Design review of a minibinder against a RidA family protein

The target is a RidA family protein from Pseudomonadota.

Target sequence: MLEAVRSVADYHTLDEAEVLIGYMDGAAGLTGARNMTRSYWHGWRNGAVDAGFVDPDEAQLELEIDFATLAEL

Starting binder sequence: LKELIKELLELIDDYEKSGGDKEYAPKVVAAFMEVRAYVLENEADENNEIYKKLKKLDKELAKEVLKGPGAMKEVIKLMKKFAEEVKNN

This is the structural model for those sequences.
Amino acid sequence: MLEAVRSVADYHTLDEAEVLIGYMDGAAGLTGARNMTRSYWHGWRNGAVDAGFVDPDEAQLELEIDFATLAEL
Amino acid sequence: LKELIKELLELIDDYEKSGGDKEYAPKVVAAFMEVRAYVLENEADENNEIYKKLKKLDKELAKEVLKGPGAMKEVIKLMKKFAEEVKNN
Repeated sequence: MLEAVRSVADYHTLDEAEVLIGYMDGAAGLTGARNMTRSYWHGWRNGAVDAGFVDPDEAQLELEIDFATLAEL
Repeated sequence: LKELIKELLELIDDYEKSGGDKEYAPKVVAAFMEVRAYVLENEADENNEIYKKLKKLDKELAKEVLKGPGAMKEVIKLMKKFAEEVKNN
């Protein structure tokens, strides 16, 4: 089961290369990989939202708020 | 490679002229994926300057896309910078 990333502390467990590949696939409108990792899925969701294929989910919104909060600190 | 870079830059230009229209963003990303795949298949050498630039770009892109949605404009800006560097060399 893939667990959504919801906080800055949580995203440090992700593989950056897999996130990037997922982002590009999602932004290009490609279906997610069958062997999807948590990192790939995180990126895929972000890319698909950025390209307008899907709406943002709650985890993405929570992470965005967490980043904004940390940037002010 | 030069042809792929030209196609990528043309799509980025279309994206910018549209004011960031989401219709163009998938096309830009797909064109970049072709450039990236070409470099990884044909230029993957630690001494190759284009390969080095791609590895640096990958790190920069990853930092932007990890943050969540809203990265597309910066992602395309980074892709444009890379493509211009490759074109000029």

Every structure and binding outcome described here comes from computational prediction, and none has been measured.

The binder bearing A62->G/P69->I is predicted to engage the target about as tightly as the running best, here the starting design. In helix 3, G62 only grazes target E16, which the alanine rested against. In the following loop, I69 keeps the proline's contacts with target V49 and Q60 and adds N46 and P56, but binder V65 loses its backbone hydrogen bond to N46. Gains and losses may cancel, and neither mutation is kept.

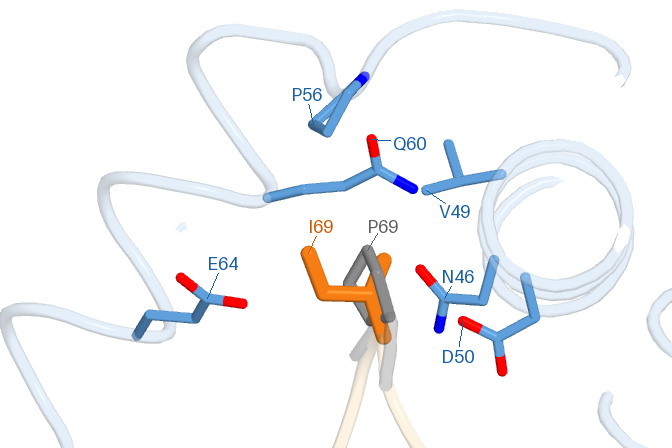
P69->I beside target N46, V49, P56 and Q60, with the old side chain in gray, the new one in orange and target residues in blue. The close-ups each come from a single predicted structure, whose polar contacts are dashed; the text goes by what most predictions agree on, which may be fewer bonds.

If P26->R/F32->Y were made in helix 2, predicted binding would probably be little changed. R26 gives up the proline's contact with target A28, stays against F53 and hydrogen bonds to the backbone of A51. Y32 meets target M24 just as the phenylalanine does, with no new bond from its hydroxyl. The starting design stays.

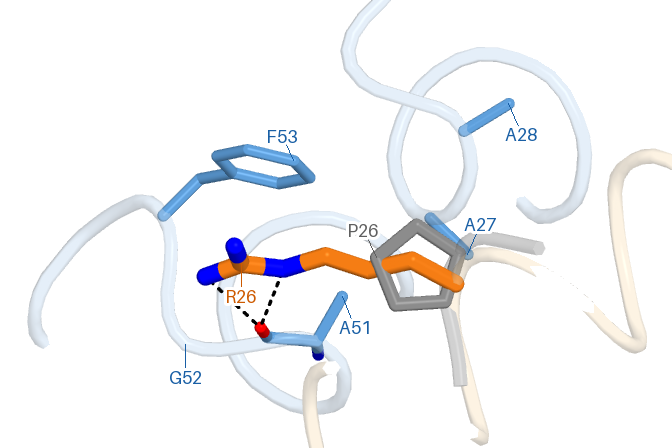
P26->R with target A28, A51 and F53.

With L66->F/G70->F, the modelled complex seems about as tightly bound. At the end of helix 3, F66 covers the same target patch as leucine (Y11, L14, E16 and V19) and also leans on H42. In the loop, F70 retains its backbone hydrogen bond to target D50 and reaches P56 and E64. Both rings are accommodated, but the extra contact brings no evident benefit and they are not kept.

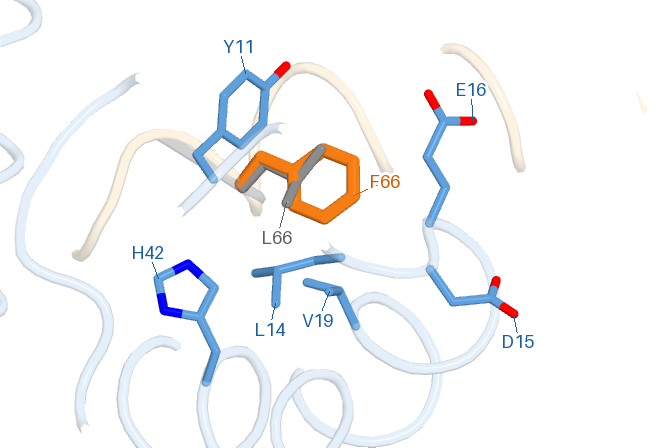
L66->F with target Y11, L14, E16, V19 and H42.

Against the running best, the L66->F/G68->Q variant roughly ties on predicted affinity. F66 covers the same patch, this time without the backbone hydrogen bond to target H42. The loop residue Q68 only brushes target N46 and E64, adding little over glycine. The starting design remains the running best.

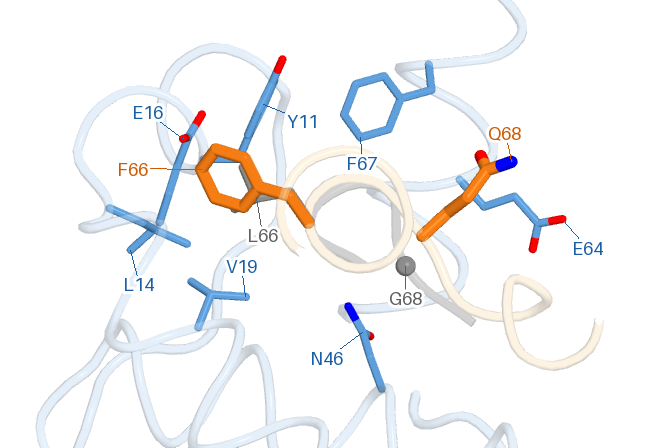
L66->F/G68->Q with target Y11, L14, E16, V19, N46 and E64.

The binder bearing E23->R/P26->V/L66->A/P69->F is predicted to engage the target far more tightly than the running best does. F69 extends the proline's contacts with target V49 and Q60 to P56 and L61, and gains a backbone hydrogen bond to N46. A66 withdraws from target L14, E16 and V19, keeping Y11 and the backbone bond to H42, while binder K67 now also reaches Y11. In helix 2, V26 sits against target A28 and F53 as proline did, and position 23 has no lasting target contact before or after.

A plausible reading is that the ring fills a largely nonpolar site while the smaller residue at 66 lets the helix end settle, though no mutation is isolated. All four are carried forward as the new running best.

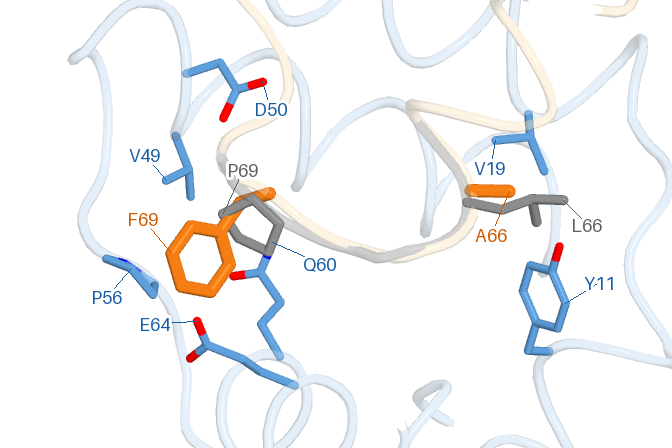
L66->A/P69->F with target Y11, V19, V49, P56 and Q60.

If V65->L/K67->Y/G70->Y/A71->I were made around the loop between helices 3 and 4, predicted binding would probably be severely compromised. L65 adds contact with target V19 and L20, Y70 with V49 and I71 with Y23, but Y67 loses the lysine's hold on target Y11 and hardly meets target F67. Backbone hydrogen bonds also disappear, from binder positions 65 and 69 to target N46 and from 66 to H42. The added bulk may lift the backbone away from these partners, and the candidate is dropped.

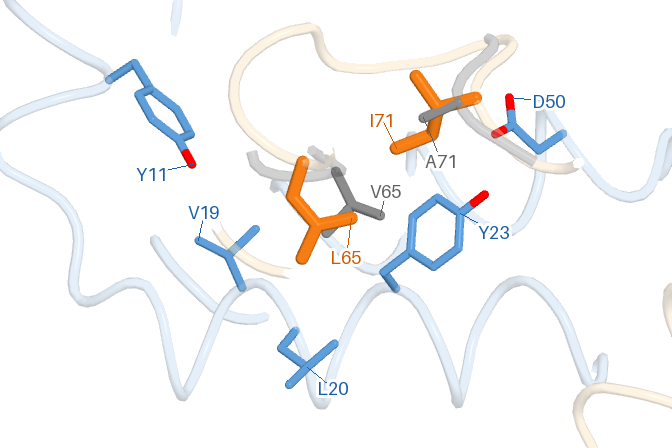
V65->L/A71->I with target V19, L20, Y23 and D50.

With R36->F/A62->N/K67->Y/F69->N, the modelled complex seems much more loosely bound. Small, polar N69 abandons the site the phenylalanine filled and loses the bond to target N46. In helix 2, F36 lacks the arginine's contact with target M24. N62 merely skims target Y11 and E16, and Y67 trades Y11 for target L63. The binder shifts, bringing its own E64 near the like charge of target D50. Emptying the site at 69 is a likely contributor, and nothing is kept.

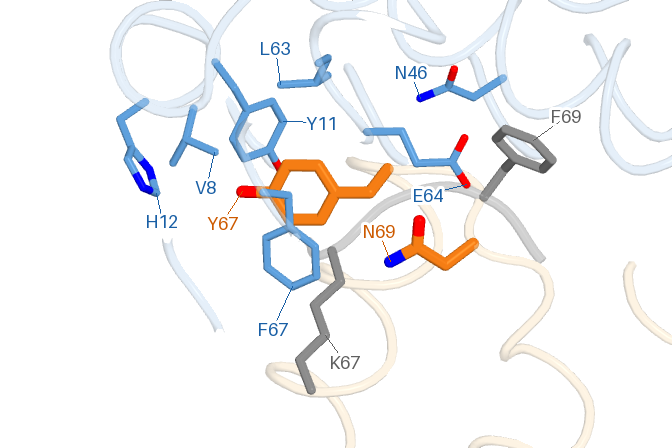
F69->N/K67->Y with target Y11, N46, L63, E64 and F67, the old binder laid onto the new pose.

Against the running best, the V65->F/K67->F variant loses heavily on predicted affinity. Binder F65 scarcely reaches target Y23, which the valine lay against, and loses the backbone bond to N46. Binder F67 meets target F67 but no longer Y11. These rings seem to fit the end of helix 3 less well than compact valine and flexible lysine, and both are set aside.

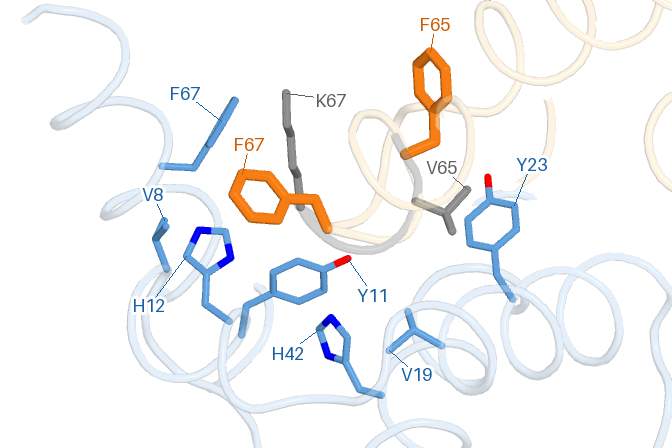
V65->F/K67->F with target Y11, V19, Y23 and F67.

The binder bearing V29->Y/D58->V is predicted to engage the target less tightly than the running best does. Y29 keeps target M24 and A27 and adds a hydrogen bond to Y23, while V58 in helix 3 touches target L20 as the aspartate did. Along helix 2, however, binder F32 and R36 lose target M24, and V26 loses F53. The tyrosine may prop the helix away from the surface at a cost its new bond cannot repay. The running best stands.

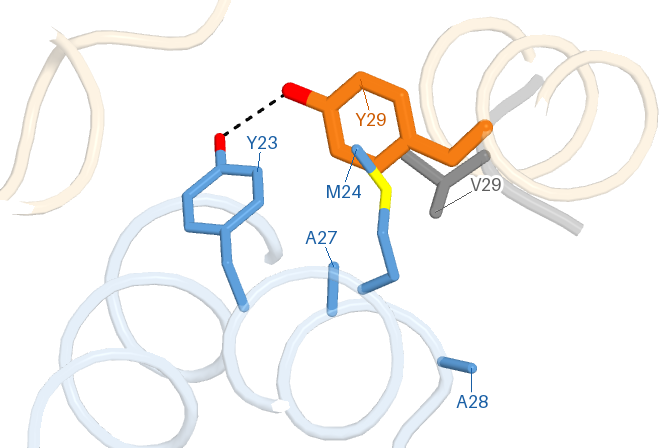
V29->Y with target Y23, M24 and A27.

If K22->E/V65->I/G68->S/M72->A were made, predicted binding would probably be badly compromised. E22 in helix 2 loses contact with target D50, as might be expected when an acid replaces a lysine beside an aspartate. I65 adds target V19 and L20, S68 touches target E64, and A72 in helix 4 preserves the methionine's contacts with D50. Binder F69 loses its backbone bond to target N46, possibly because the loop needs glycine's flexibility at 68. The causes cannot be separated, and none of these mutations is retained.

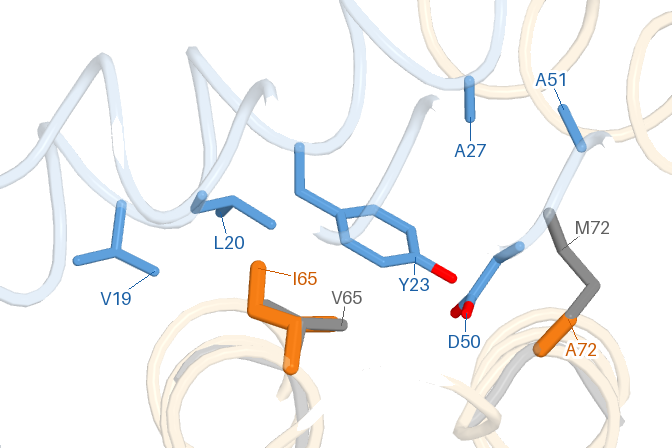
V65->I/M72->A with target V19, L20, Y23 and D50.

With V26->A/A62->G/A66->I/F69->I, the modelled complex seems more loosely bound. A26 loses target A28, and G62 eases off E16. I66 regains the target patch that leucine covered, but binder K67 loses Y11. I69 still occupies the site around target V49 and P56, yet lacks the ring's contact with L61 and the backbone bond to N46. Moving bulk from 69 back to 66 appears a poor trade, and the candidate is not adopted.

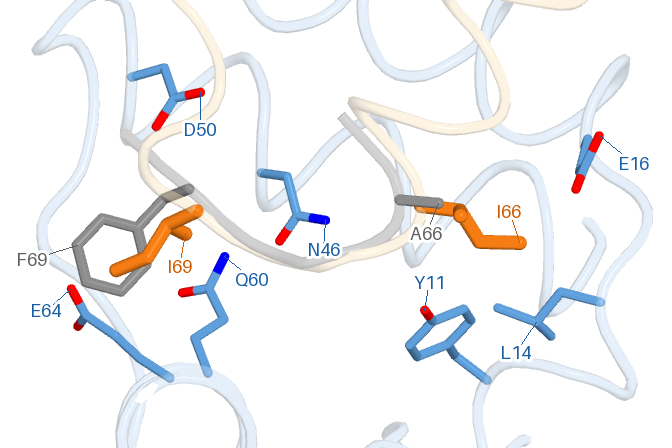
F69->I/A66->I with target Y11, L14, E16, N46 and Q60.

Against the running best, the E7->K/A62->G variant wins on predicted affinity. Position 7 in helix 1 makes no steady contact with the target as either residue. G62 gives up most of the contact with target E16, while binder V65 gains target L20, F69 closes against N46 and V26 reaches A51. Removing the methyl may let the binder sit closer, and lysine may suit the acidic target from a distance. Since A62->G has also appeared in a tie and a loss, it cannot be credited alone. Both mutations join the running best.

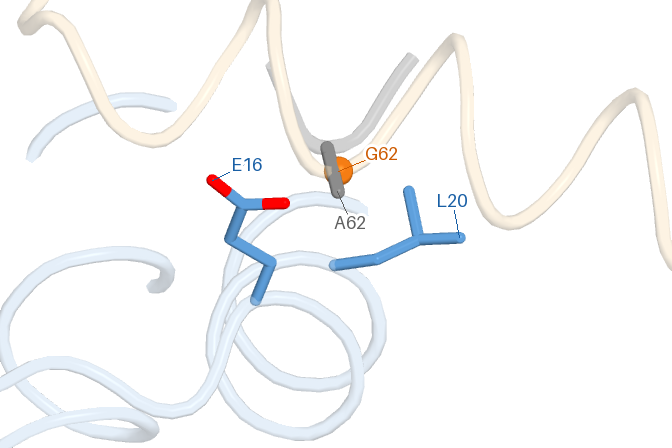
A62->G with target E16 and L20.

The binder bearing G70->R/A71->N is predicted to engage the target far less tightly than the running best does. Both positions keep their backbone bonds to target D50, and R70 forms a salt bridge with target E64. However, binder F69 loses both its packing and its hydrogen bond with target N46, which now bonds to the backbone of binder G68. The loop appears to rearrange at a cost the exposed salt bridge does not cover, so the pair is discarded.

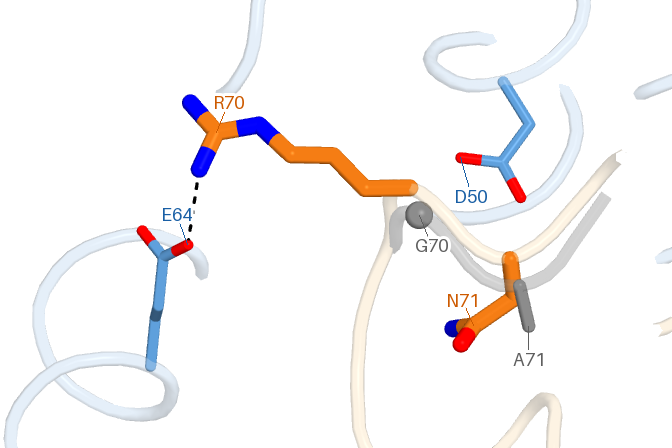
G70->R/A71->N with target D50 and E64.

If L61->M/F69->W/A71->E/V75->I were made, predicted binding would probably be strongly compromised. Binder M61 in helix 3 and I75 in helix 4 keep their respective partners, target L20 and Y23. W69 occupies the phenylalanine's site but loses target N46. E71 loses the backbone bond to target D50 and puts a negative charge near it. Binder V26 also leaves target A28 and F53. Charge repulsion and an oversized ring are both plausible causes, and the running best is unchanged.

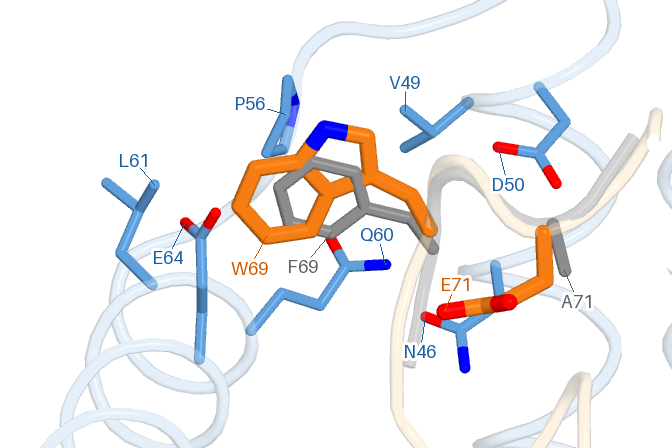
F69->W/A71->E with target N46, V49, D50, P56 and L61.

With K22->R/A66->V, the modelled complex seems far more loosely bound. R22 stays against target A51 but exchanges D50 for G52. V66 adds target L14 and E16 to the alanine's Y11 and V19, and keeps the bond to H42. Valine's branching suits a helix less well than alanine, but the contacts do not explain so large a drop. Neither mutation is kept.

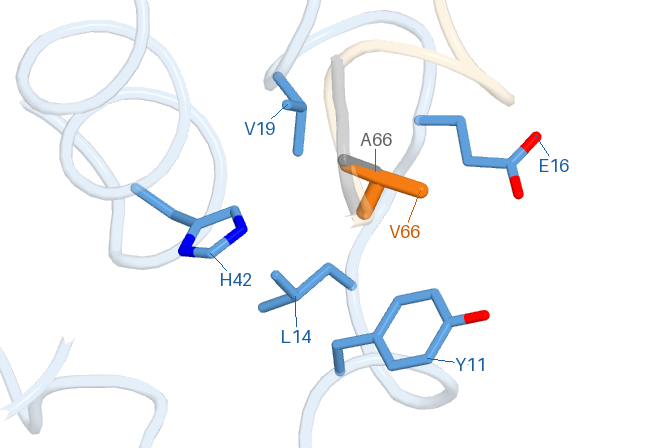
A66->V with target Y11, L14, E16, V19 and H42.

Against the running best, the V29->I/G70->P variant loses by a wide margin on predicted affinity. P70 has no amide hydrogen to donate, and the backbone bond to target D50 disappears. I29 keeps target M24 but loses A27, and binder V26 comes away from target A28, A51 and F53. As with tyrosine, a larger residue at 29 seems to unseat helix 2, although the proline could account for much of the loss. The pair is not carried forward.

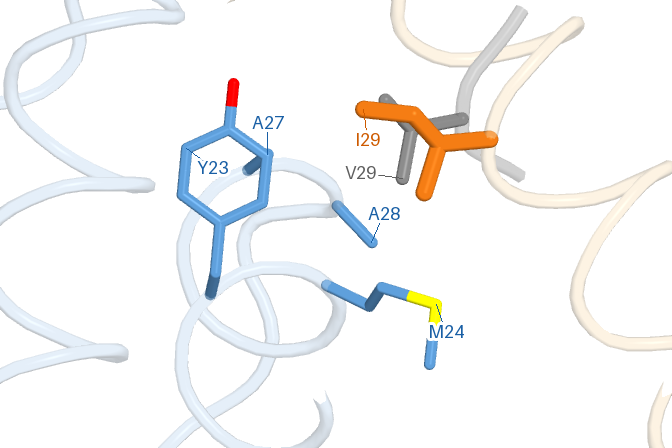
V29->I with target Y23, M24, A27 and A28.

The binder bearing V65->Y/A66->Y/K67->V/G70->A is predicted to engage the target much less tightly than the running best does. The model cannot place it reliably, so its contacts are unknown. The replaced residues supplied backbone bonds to target N46, H42 and D50 and contacts with Y11, V19, L20, Y23 and F67. Adjacent tyrosines may overcrowd this close approach, and the candidate is dropped.

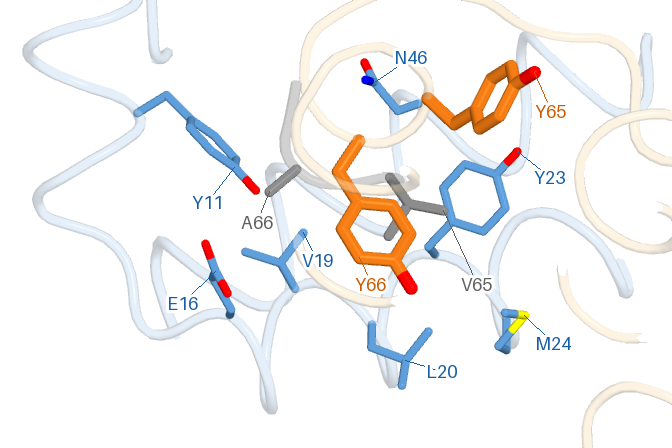
A66->Y/V65->Y with target Y11, V19, L20, Y23 and N46.

If M33->K/D58->F/L61->I/G62->H were made, predicted binding would probably be greatly compromised. Again no dependable binding arrangement emerges. K33 puts a charge where helix 2 lay against target M24, and the other mutations reshape the face of helix 3 over target L20, including a ring in place of glycine. Any of these could contribute, and none is kept.

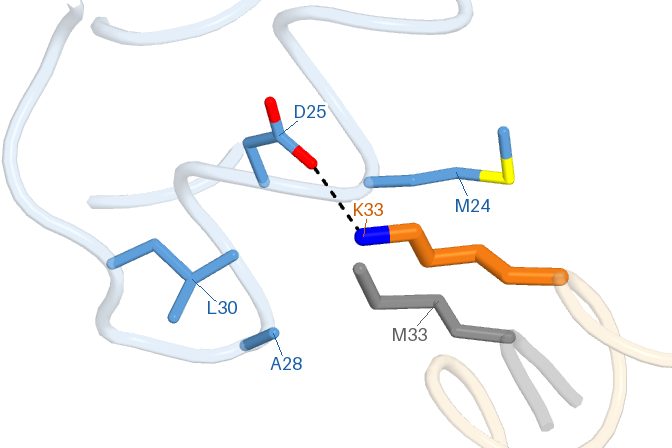
M33->K with target M24, D25, A28 and L30.

The best design overall carries E7->K/E23->R/P26->V/A62->G/L66->A/P69->F. It is predicted to bind far better than the starting design, and its interface is modelled with confidence.

Final binder sequence: LKELIKKLLELIDDYEKSGGDKRYAVKVVAAFMEVRAYVLENEADENNEIYKKLKKLDKELGKEVAKGFGAMKEVIKLMKKFAEEVKNN

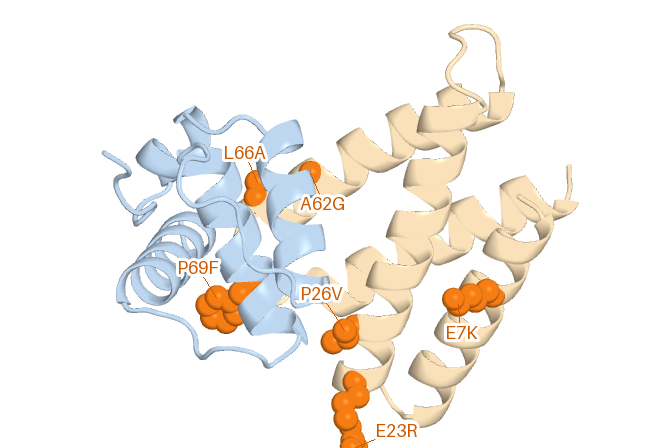
The whole final complex, with the target in pale blue, the binder in pale orange and side chains that differ from the start as orange spheres.

For this target, the predictions favor a binder whose backbone lies close enough to hydrogen bond with target H42 from position 66, N46 from 65 and 69, and D50 from 70 to 72. They favor phenylalanine at 69, against target V49, P56, Q60 and L61, with small residues nearby: glycine at 62, 68 and 70, valine at 65, and alanine at 66 and 71. Lysine is the preferred residue at 67, against target Y11 and F67, and at 22, beside target D50.

The rest of the modelled interface is largely nonpolar contact. Binder V26 and V29 fit against target A27, A28 and F53, while F32, M33 and R36 gather around target M24. Binder D58 and L61 cover target L20, and M72 and V75 cover Y23.

The predictions argue against larger residues at 29 and 65, acids near target D50, proline at 70, and a small polar residue or tryptophan at 69. These preferences are inferred from mutations made in combination. Across the candidates, an added ring, hydrogen bond or salt bridge brings no predicted gain when it comes with a loosened helix 2 or the loss of existing backbone bonds.